Tuning a nanobody against a RelE/ParE family toxin

The target is a bacterial RelE/ParE family toxin from a type II toxin-antitoxin system: MAYKIEWDIRAYRELKEINNKDAVRILNAVNKLYKQPYVSGEPLEGKFKGKYRMRVGDYRVIYWVKEDEKTVYIISVGHRKDIYR

The starting binder is a 124-residue nanobody: QVQLVESGGGLVQAGDSLRLACAASGITVSRATIGWFRQAPGKEREYIARIIWALDLTYYADSVKGRYTISRDNAKNTAYLQMNSLKPEDTANYYCAAYRGPYVGDDEDFYDYWGQGTQVTVSS

Folding the sequences together gives this model.
């Protein structure tokens, strides 16, 4: 069973600022979330509890799994040093 | 209401060129991915090309690479598929489809909106 993937407008804007080659790598990795979102990333702790992080090279994708809607919501995409701002 | 309308199909001879259009309404295309698919009689639908609109980022399947080119017209909310050096095996019903987000995969189930198709027939 597949999950729907939805993008927050901020995450989409962040993706547009990334060079095309890296953006494609990130998008290929995000495609994996629609089948196995709990395995493909790692759960976050503390202030971000309930959210997940997926690593793609120097980039991080932060997402939330809305299980009751079968939806992965992409919250942010960015370089590892910038992702938590 | 979201609507995609393909146009530009027809009957041509092998070696000819043809340009399809996919006119979109009711959707913010600047945040969308537009995909092109085709289906020959008795065959499964084939993913052939797409553009992630805001990134101007295109992909082409090997079967059409080098012969087909996507372009976009932001003012008209329209994507175009230029098809050159057409072959009889390109004969199919051509569909455009849209996904509300960036998508680089080939899974047609990601595309939420579909046109009705335009027929392209290439005679030898």
């Amino acid at each position: 069973m597949a999950y729907k993937i939805e993008w927050d407008i901020r995450a989409y804007r962040e993706l547009k600022e990334i060079n095309n080659k890296d953006a494609v790598r990130i998008l290929n990795a995000v495609n994996k979330l629609y089948k196995q979102p709990y395995v493909s990333g790692e759960p976050l702790e503390g202030k971000f509890k309930g959210k997940y992080r997926m690593r793609v090279g120097d980039y991080r994708v932060i997402y939330w799994v809305k299980e009751d809607e079968k939806t992965v919501y992409i919250i942010s995409v960015g370089h590892r040093k910038d992702i938590y701002r | 209401q979201v609507q995609l309308v393909e146009s530009g199909g027809g009957l041509v001879q092998a070696g000819d060129s043809l340009r399809l259009a996919c006119a979109a309404s009711g959707i913010t295309v600047s945040r969308a991915t537009i995909g092109w698919f085709r289906q020959a009689p008795g065959k499964e639908r084939e993913y052939i090309a797409r553009i992630i609109w805001a990134l101007d980022l295109t992909y082409y399947a090997d079967s059409v690479k080098g012969r087909y080119t996507i372009s976009r017209d932001n003012a008209k909310n329209t994507a175009y598929l230029q098809m050159n050096s057409l072959k009889p095996e390109d004969t199919a019903n051509y569909y455009c489809a849209a996904y509300r987000g960036p998508y680089v995969g080939d899974d047609e189930d990601f595309y939420d909106y579909w046109g009705q198709g335009t027929q392209v027939t290439v005679s030898s």

The site is a largely helical face of the target, where Tyr12, Leu15, Leu27 and Tyr34 offer nonpolar surface among the polar Lys16, Asn20, Asn28 and Asn31, and a strand adds Ile5 and Trp7. Numbering runs sequentially along each chain, with no antibody scheme. Every structure and binding outcome here is a prediction from a modeled interface, and none is measured.

1. The first design combines L55P, P102F and V104T. At the start, binder Leu55 in CDR2 touches target Lys16. In CDR3, Pro102 nestles against target Trp7, Tyr12, Leu15 and Leu27, and Val104 meets target Leu27 and Asn28. The model says the trio greatly weakens the interface. No reliable pose emerges, so crowding by the phenylalanine is only a guess, and the starting binder remains the current lead.

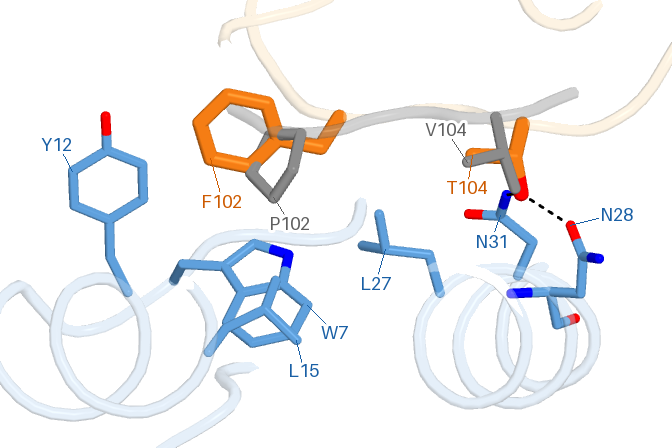
P102F and V104T are shown with old side chains in gray, new ones in orange, and target Trp7, Tyr12, Leu15, Leu27, Asn28 and Asn31 in blue. Dashes in these pictures mark polar contacts in a single prediction; some don't hold up in repeat predictions, and the text doesn't count them.

2. Y99I replaces a CDR3 tyrosine that hydrogen bonds to the backbone of target Ile5. Predicted binding surpasses that of the current lead, and the replacement is kept. Ile99 only grazes target Tyr34, but binder Tyr103 now packs against that ring, so the smaller residue may help the loop settle.

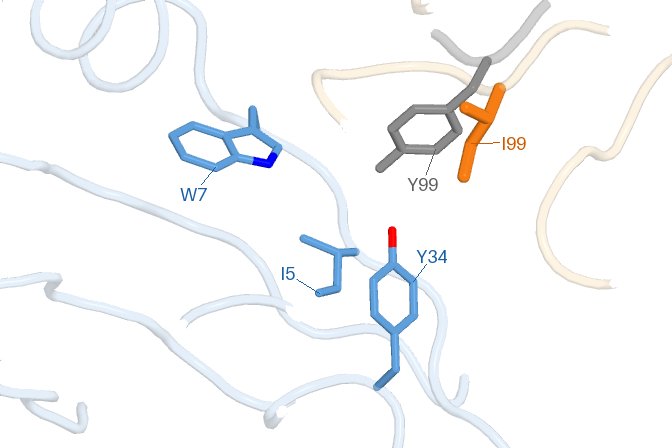
Y99I is shown with target Ile5, Trp7 and Tyr34.

3. D107W changes a CDR3 aspartate that has no lasting target contact. For this variant, predicted binding deteriorates sharply. The model cannot place the binder with confidence, and the contacts offer no explanation.

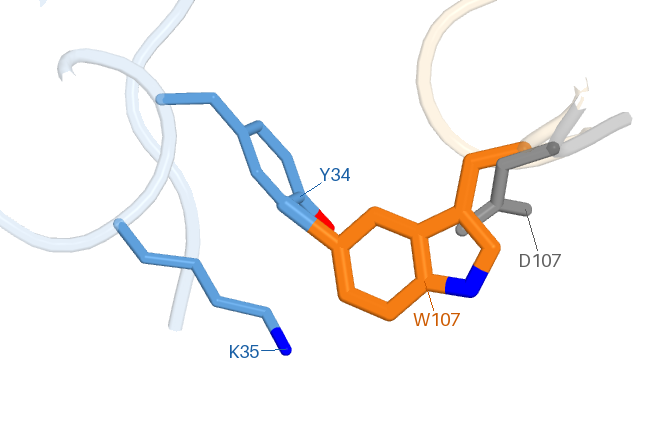
D107W is shown near target Tyr34 and Lys35.

4. R31I, A54Q and P102L span all three loops. Binder Arg31 touches target Ile9 and hydrogen bonds to the Trp7 backbone, Ala54 rests on target Tyr12 and Lys16, and Pro102 occupies its hydrophobic patch. The combination is predicted to be very unfavorable for binding. It yields no dependable pose, and no single replacement can be blamed.

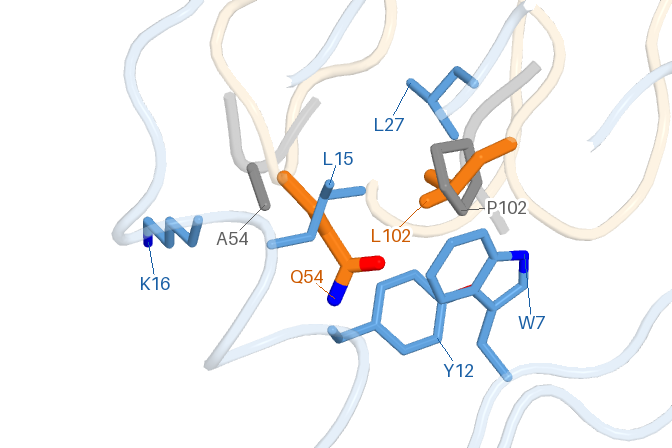
P102L and A54Q appear with target Trp7, Tyr12, Leu15, Lys16 and Leu27.

5. Here R31T and A54F are examined, again changing the arginine by target Trp7 and Ile9 and the alanine on Tyr12 and Lys16. Modeled binding is greatly enhanced, making this the current lead. Phe54 covers target Tyr12, Arg13 and Lys16 and makes a backbone hydrogen bond to Lys16, while Thr31 makes one to Tyr12. Binder Leu55 also reaches Tyr12, though Tyr103 leaves target Tyr34. The phenyl ring plausibly buries surface that alanine cannot, but the two replacements share the credit.

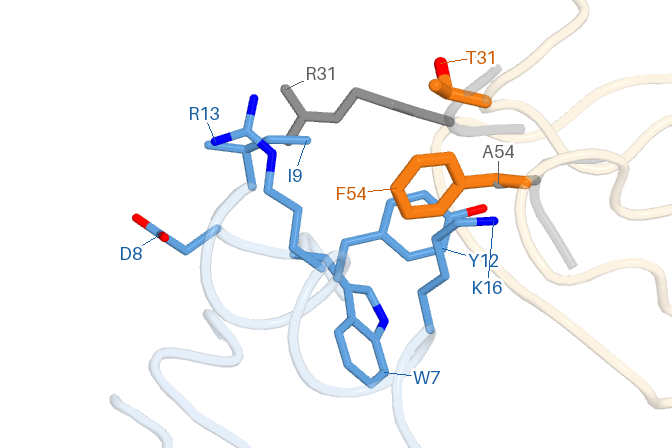
A54F and R31T appear with target Trp7, Ile9, Tyr12, Arg13 and Lys16.

6. T31R and F54M alter the same pair, both now in contact with target Tyr12. The model says they weaken the interface substantially. Arg31 merely brushes Tyr12, and Met54 keeps Tyr12 but loses target Arg13 and Lys16. A flexible chain may cover this surface less well than a flat ring.

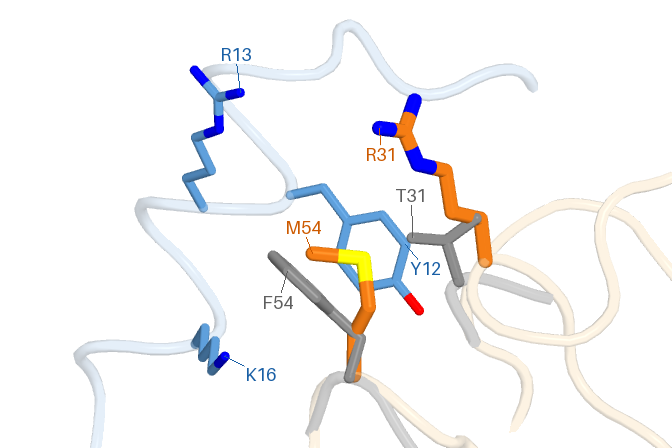
F54M and T31R are drawn beside target Tyr12, Arg13 and Lys16.

7. Next come V29S, T31R and F110V. Binder Val29 has no stable contact, Thr31 bonds to target Tyr12, and Phe110 in CDR3 lies on target Asn31 and Tyr34. Predicted binding exceeds that of the current lead, and all three are carried forward. Val110 meets target Met1 and Tyr34, and Arg31 packs against target Ile9 and Tyr12, keeping the backbone bond. Binder Gly101 gains its own backbone bond to Tyr12 and Tyr103 regains Tyr34, although Phe54 and Leu55 give up some contacts. A smaller residue at 110 may let CDR3 seat better. Since Arg31 is tolerated here, F54M looks the likelier culprit in design 6.

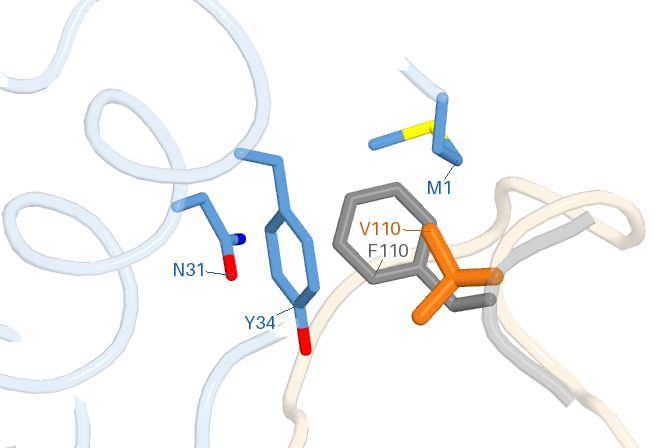
F110V is drawn with target Met1, Asn31 and Tyr34.

8. F54S and V104I change the ring now lying on target Tyr12, Leu15 and Lys16 and the valine on Leu27 and Asn28. Binding is expected to deteriorate badly. Ser54 hydrogen bonds to Tyr12 and Ile104 adds target Val24, but CDR2 loses Leu15 and both backbone bonds to Tyr12 disappear. The new contacts apparently cannot make up for those losses.

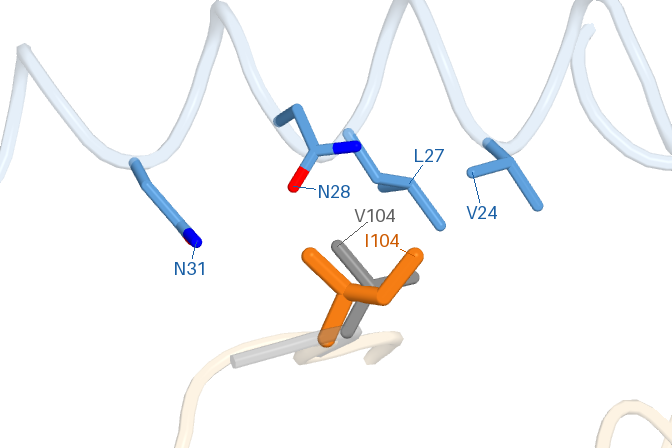
V104I is shown among target Val24, Leu27, Asn28 and Asn31.

9. L55V, I99M and P102G replace the leucine on target Leu15 and Lys16, the isoleucine grazing Tyr34, and the proline in the hydrophobic patch. The set is computed to be strongly unfavorable for binding. No trustworthy pose results. Glycine could cost both packing and loop rigidity, but its effect is not isolated.

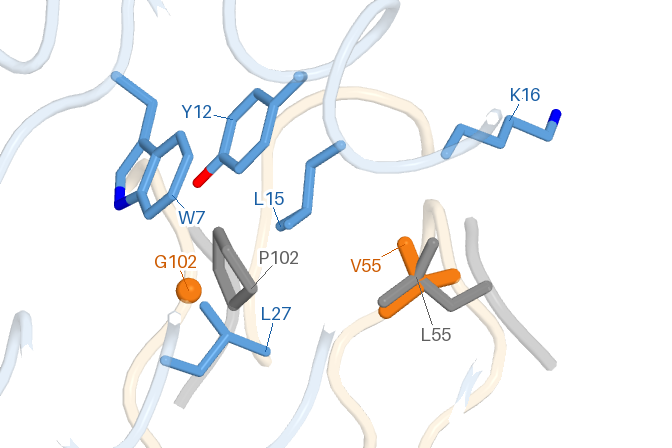
P102G and L55V appear with target Trp7, Tyr12, Leu15, Lys16 and Leu27.

10. This design examines I52T, P102V and V104S. All three old residues touch target Leu27, though Ile52 in CDR2 does so only lightly. Predicted binding is much diminished, with no convincing pose. Two polar replacements beside a nonpolar patch may contribute, as may losing the proline.

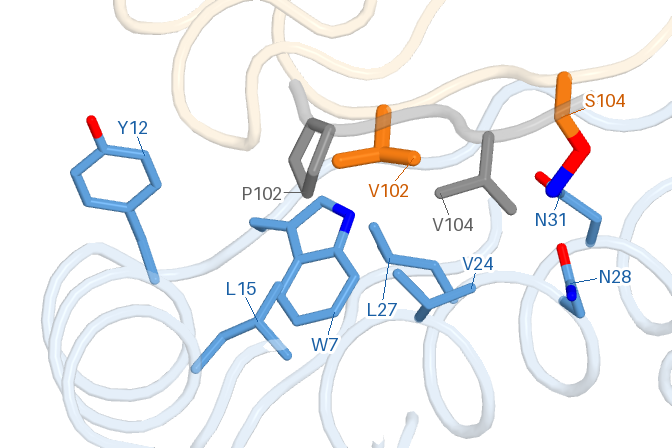
P102V and V104S are drawn with target residues including Trp7, Tyr12, Leu15, Leu27 and Asn28.

11. P102E alone replaces the proline against target Trp7, Tyr12, Leu15 and Leu27. The model says it severely weakens the interface and finds no reliable pose. Burying a charge among these side chains is probably costly, and the loop also loses proline's backbone constraint.

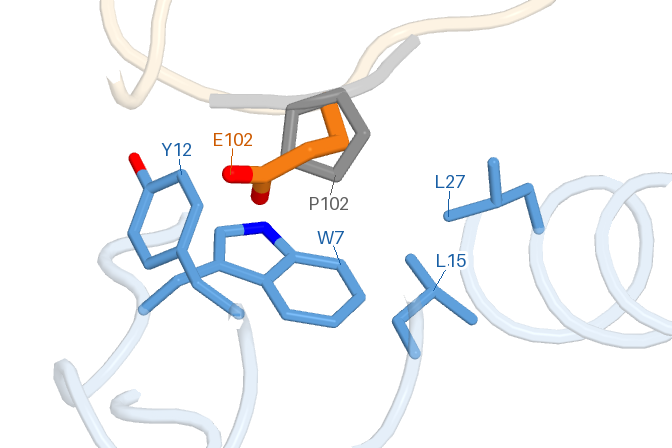
P102E is overlaid on the earlier design's pose, with target Trp7, Tyr12, Leu15 and Leu27.

12. T28N, I99R and Y103S come together. Binder Thr28 has no persistent contact, Ile99 skims target Tyr34, and Tyr103 lies against target Asn31 and Tyr34. Predicted binding trails far behind that of the current lead. Ser103 holds no contact, Arg99 just reaches target Ile5, binder Leu55 loses its packing, and binder Asp112 loses a salt bridge to target Lys4. Removing the aromatic ring is one plausible cause.

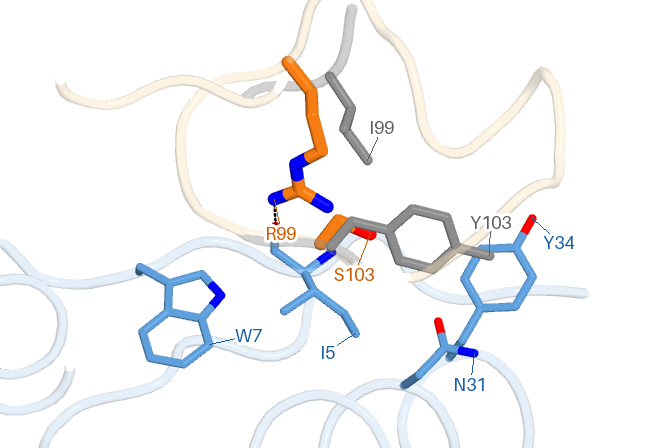
Y103S and I99R appear with target Ile5, Trp7, Asn31 and Tyr34.

13. R31H, L57Q and Y103Q change the arginine on target Ile9 and Tyr12, the CDR2 leucine on target Asn20 and Val24, and the tyrosine on target Asn31 and Tyr34. For this variant, modeled binding deteriorates markedly. His31 keeps only Tyr12, Gln57 keeps only Val24, and Gln103 hardly reaches Asn31. Thinner packing in all three loops seems to outweigh gains such as a backbone bond from binder Ser30 to Tyr12.

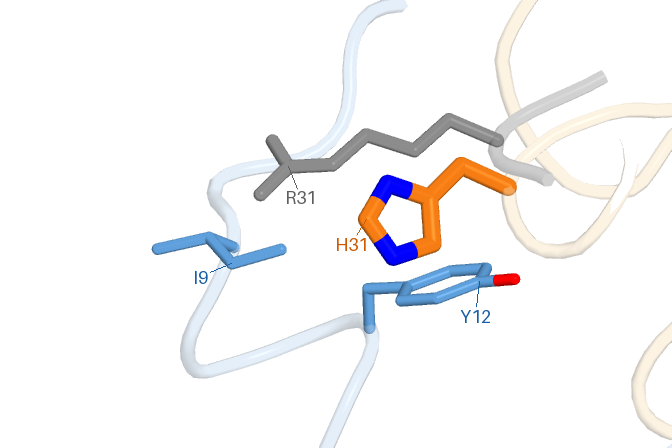
R31H is shown beside target Ile9 and Tyr12.

14. G101Q adds a side chain to the CDR3 glycine whose backbone bonds to target Tyr12. It is predicted to be highly unfavorable for binding. Gln101 touches target Ile5, and the Tyr12 bond passes to binder Arg100, suggesting that the side chain forces a less suitable loop conformation.

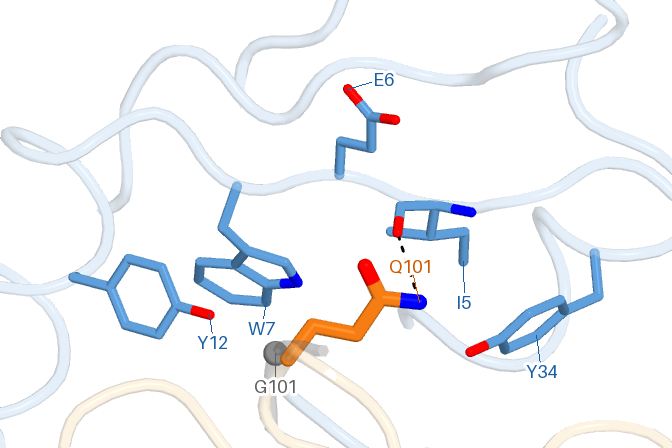
G101Q is shown with target Ile5, Glu6, Trp7, Tyr12 and Tyr34.

15. Here F54W, I99L and G101V are examined. Binder Phe54 covers target Tyr12, Leu15 and Lys16, Ile99 brushes Tyr34, and Gly101 bonds to Tyr12. Computed binding is greatly diminished. Trp54 misses Leu15, Leu99 still skims Tyr34, and Val101 meets target Trp7 as the Tyr12 bond again moves to binder Arg100. That echo of design 14 points to position 101, leaving the tryptophan's effect uncertain.

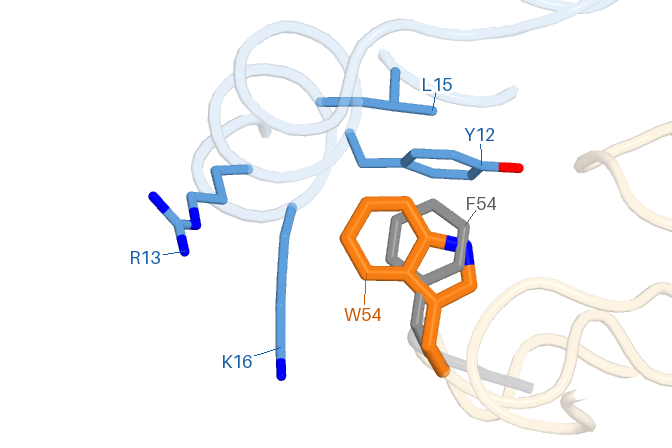
F54W is drawn with target Tyr12, Arg13, Leu15 and Lys16.

16. L57G and V104I alter the leucine on target Asn20 and Val24 and the valine on Leu27 and Asn28. The model says the pair weakens the interface considerably. Ile104 keeps the same partners, but Gly57 loses contact and binder Leu55 comes off target Leu15 and Lys16. Leu57 may therefore help seat CDR2, though a cost from V104I cannot be excluded.

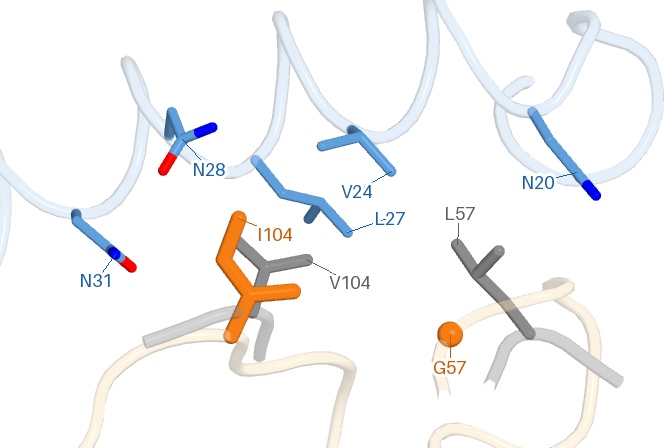
V104I and L57G appear with target Asn20, Val24, Leu27, Asn28 and Asn31.

17. I52T, F54M and L55V all fall in CDR2, where Ile52 grazes target Leu27, Phe54 covers Tyr12, and both Phe54 and Leu55 touch target Leu15 and Lys16. Predicted binding falls far short of the current lead's. Met54 loses Lys16, Val55 only brushes target Asn20 and Ala23, and both backbone bonds to Tyr12 go. A new salt bridge from binder Asp107 to target Lys35 apparently cannot offset the looser fit.

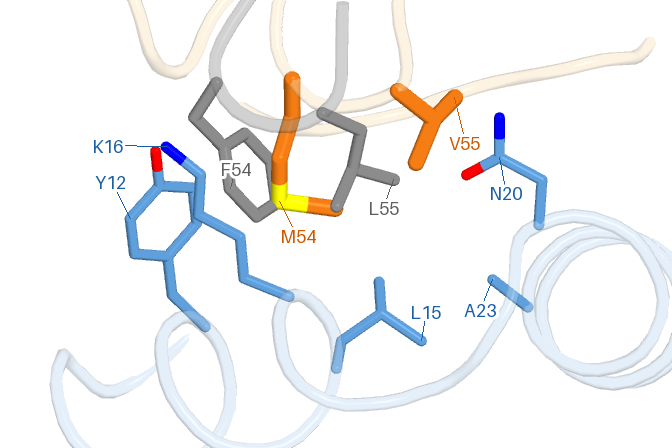
F54M and L55V appear with target Tyr12, Leu15, Lys16, Asn20 and Ala23.

18. F54K and D107I replace the ring on target Tyr12, Leu15 and Lys16 and an aspartate just touching target Met1. Binding is expected to deteriorate steeply. Ile107 packs against Met1, but Lys54 loses Leu15 and sits close to target Arg13, and both backbone bonds to Tyr12 vanish. Repulsion between the positive charges likely adds to the cost of losing the ring.

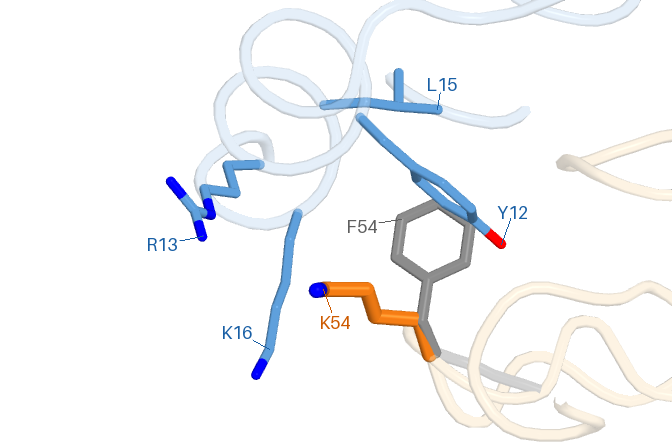
F54K is shown with target Tyr12, Arg13, Leu15 and Lys16.

The best overall is design 7, which carries V29S, A54F, Y99I and F110V and is predicted to bind far better than the start: QVQLVESGGGLVQAGDSLRLACAASGITSSRATIGWFRQAPGKEREYIARIIWFLDLTYYADSVKGRYTISRDNAKNTAYLQMNSLKPEDTANYYCAAIRGPYVGDDEDVYDYWGQGTQVTVSS

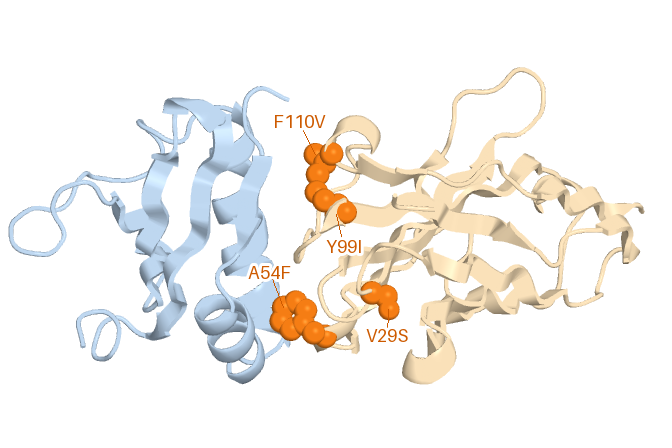
The whole final complex shows the target in pale blue and the binder in pale orange, with side chains that differ from the start as orange spheres.

For this target, the predictions favor close nonpolar packing around Tyr12, supported by backbone hydrogen bonds from binder positions 31 and 101. In CDR2, that means phenylalanine at 54 and leucines at 55 and 57, covering the target from Tyr12 to Val24. In CDR3, it means glycine at 101, proline at 102 in the hydrophobic patch, tyrosine at 103 and valine at 104. Aliphatic residues at 99 and 110 suit the edge near target Tyr34, binder Asp112 pairs with target Lys4, and position 31 accepts arginine or threonine depending on its neighbors.

Only Y99I, D107W, P102E and G101Q are tested alone, so the other preferences are less certain. The predictions argue against a side chain at 101, replacing Pro102, tryptophan at 107, a positive charge beside target Arg13, and trading the nonpolar contacts for small or polar residues, even when a new hydrogen bond or salt bridge appears.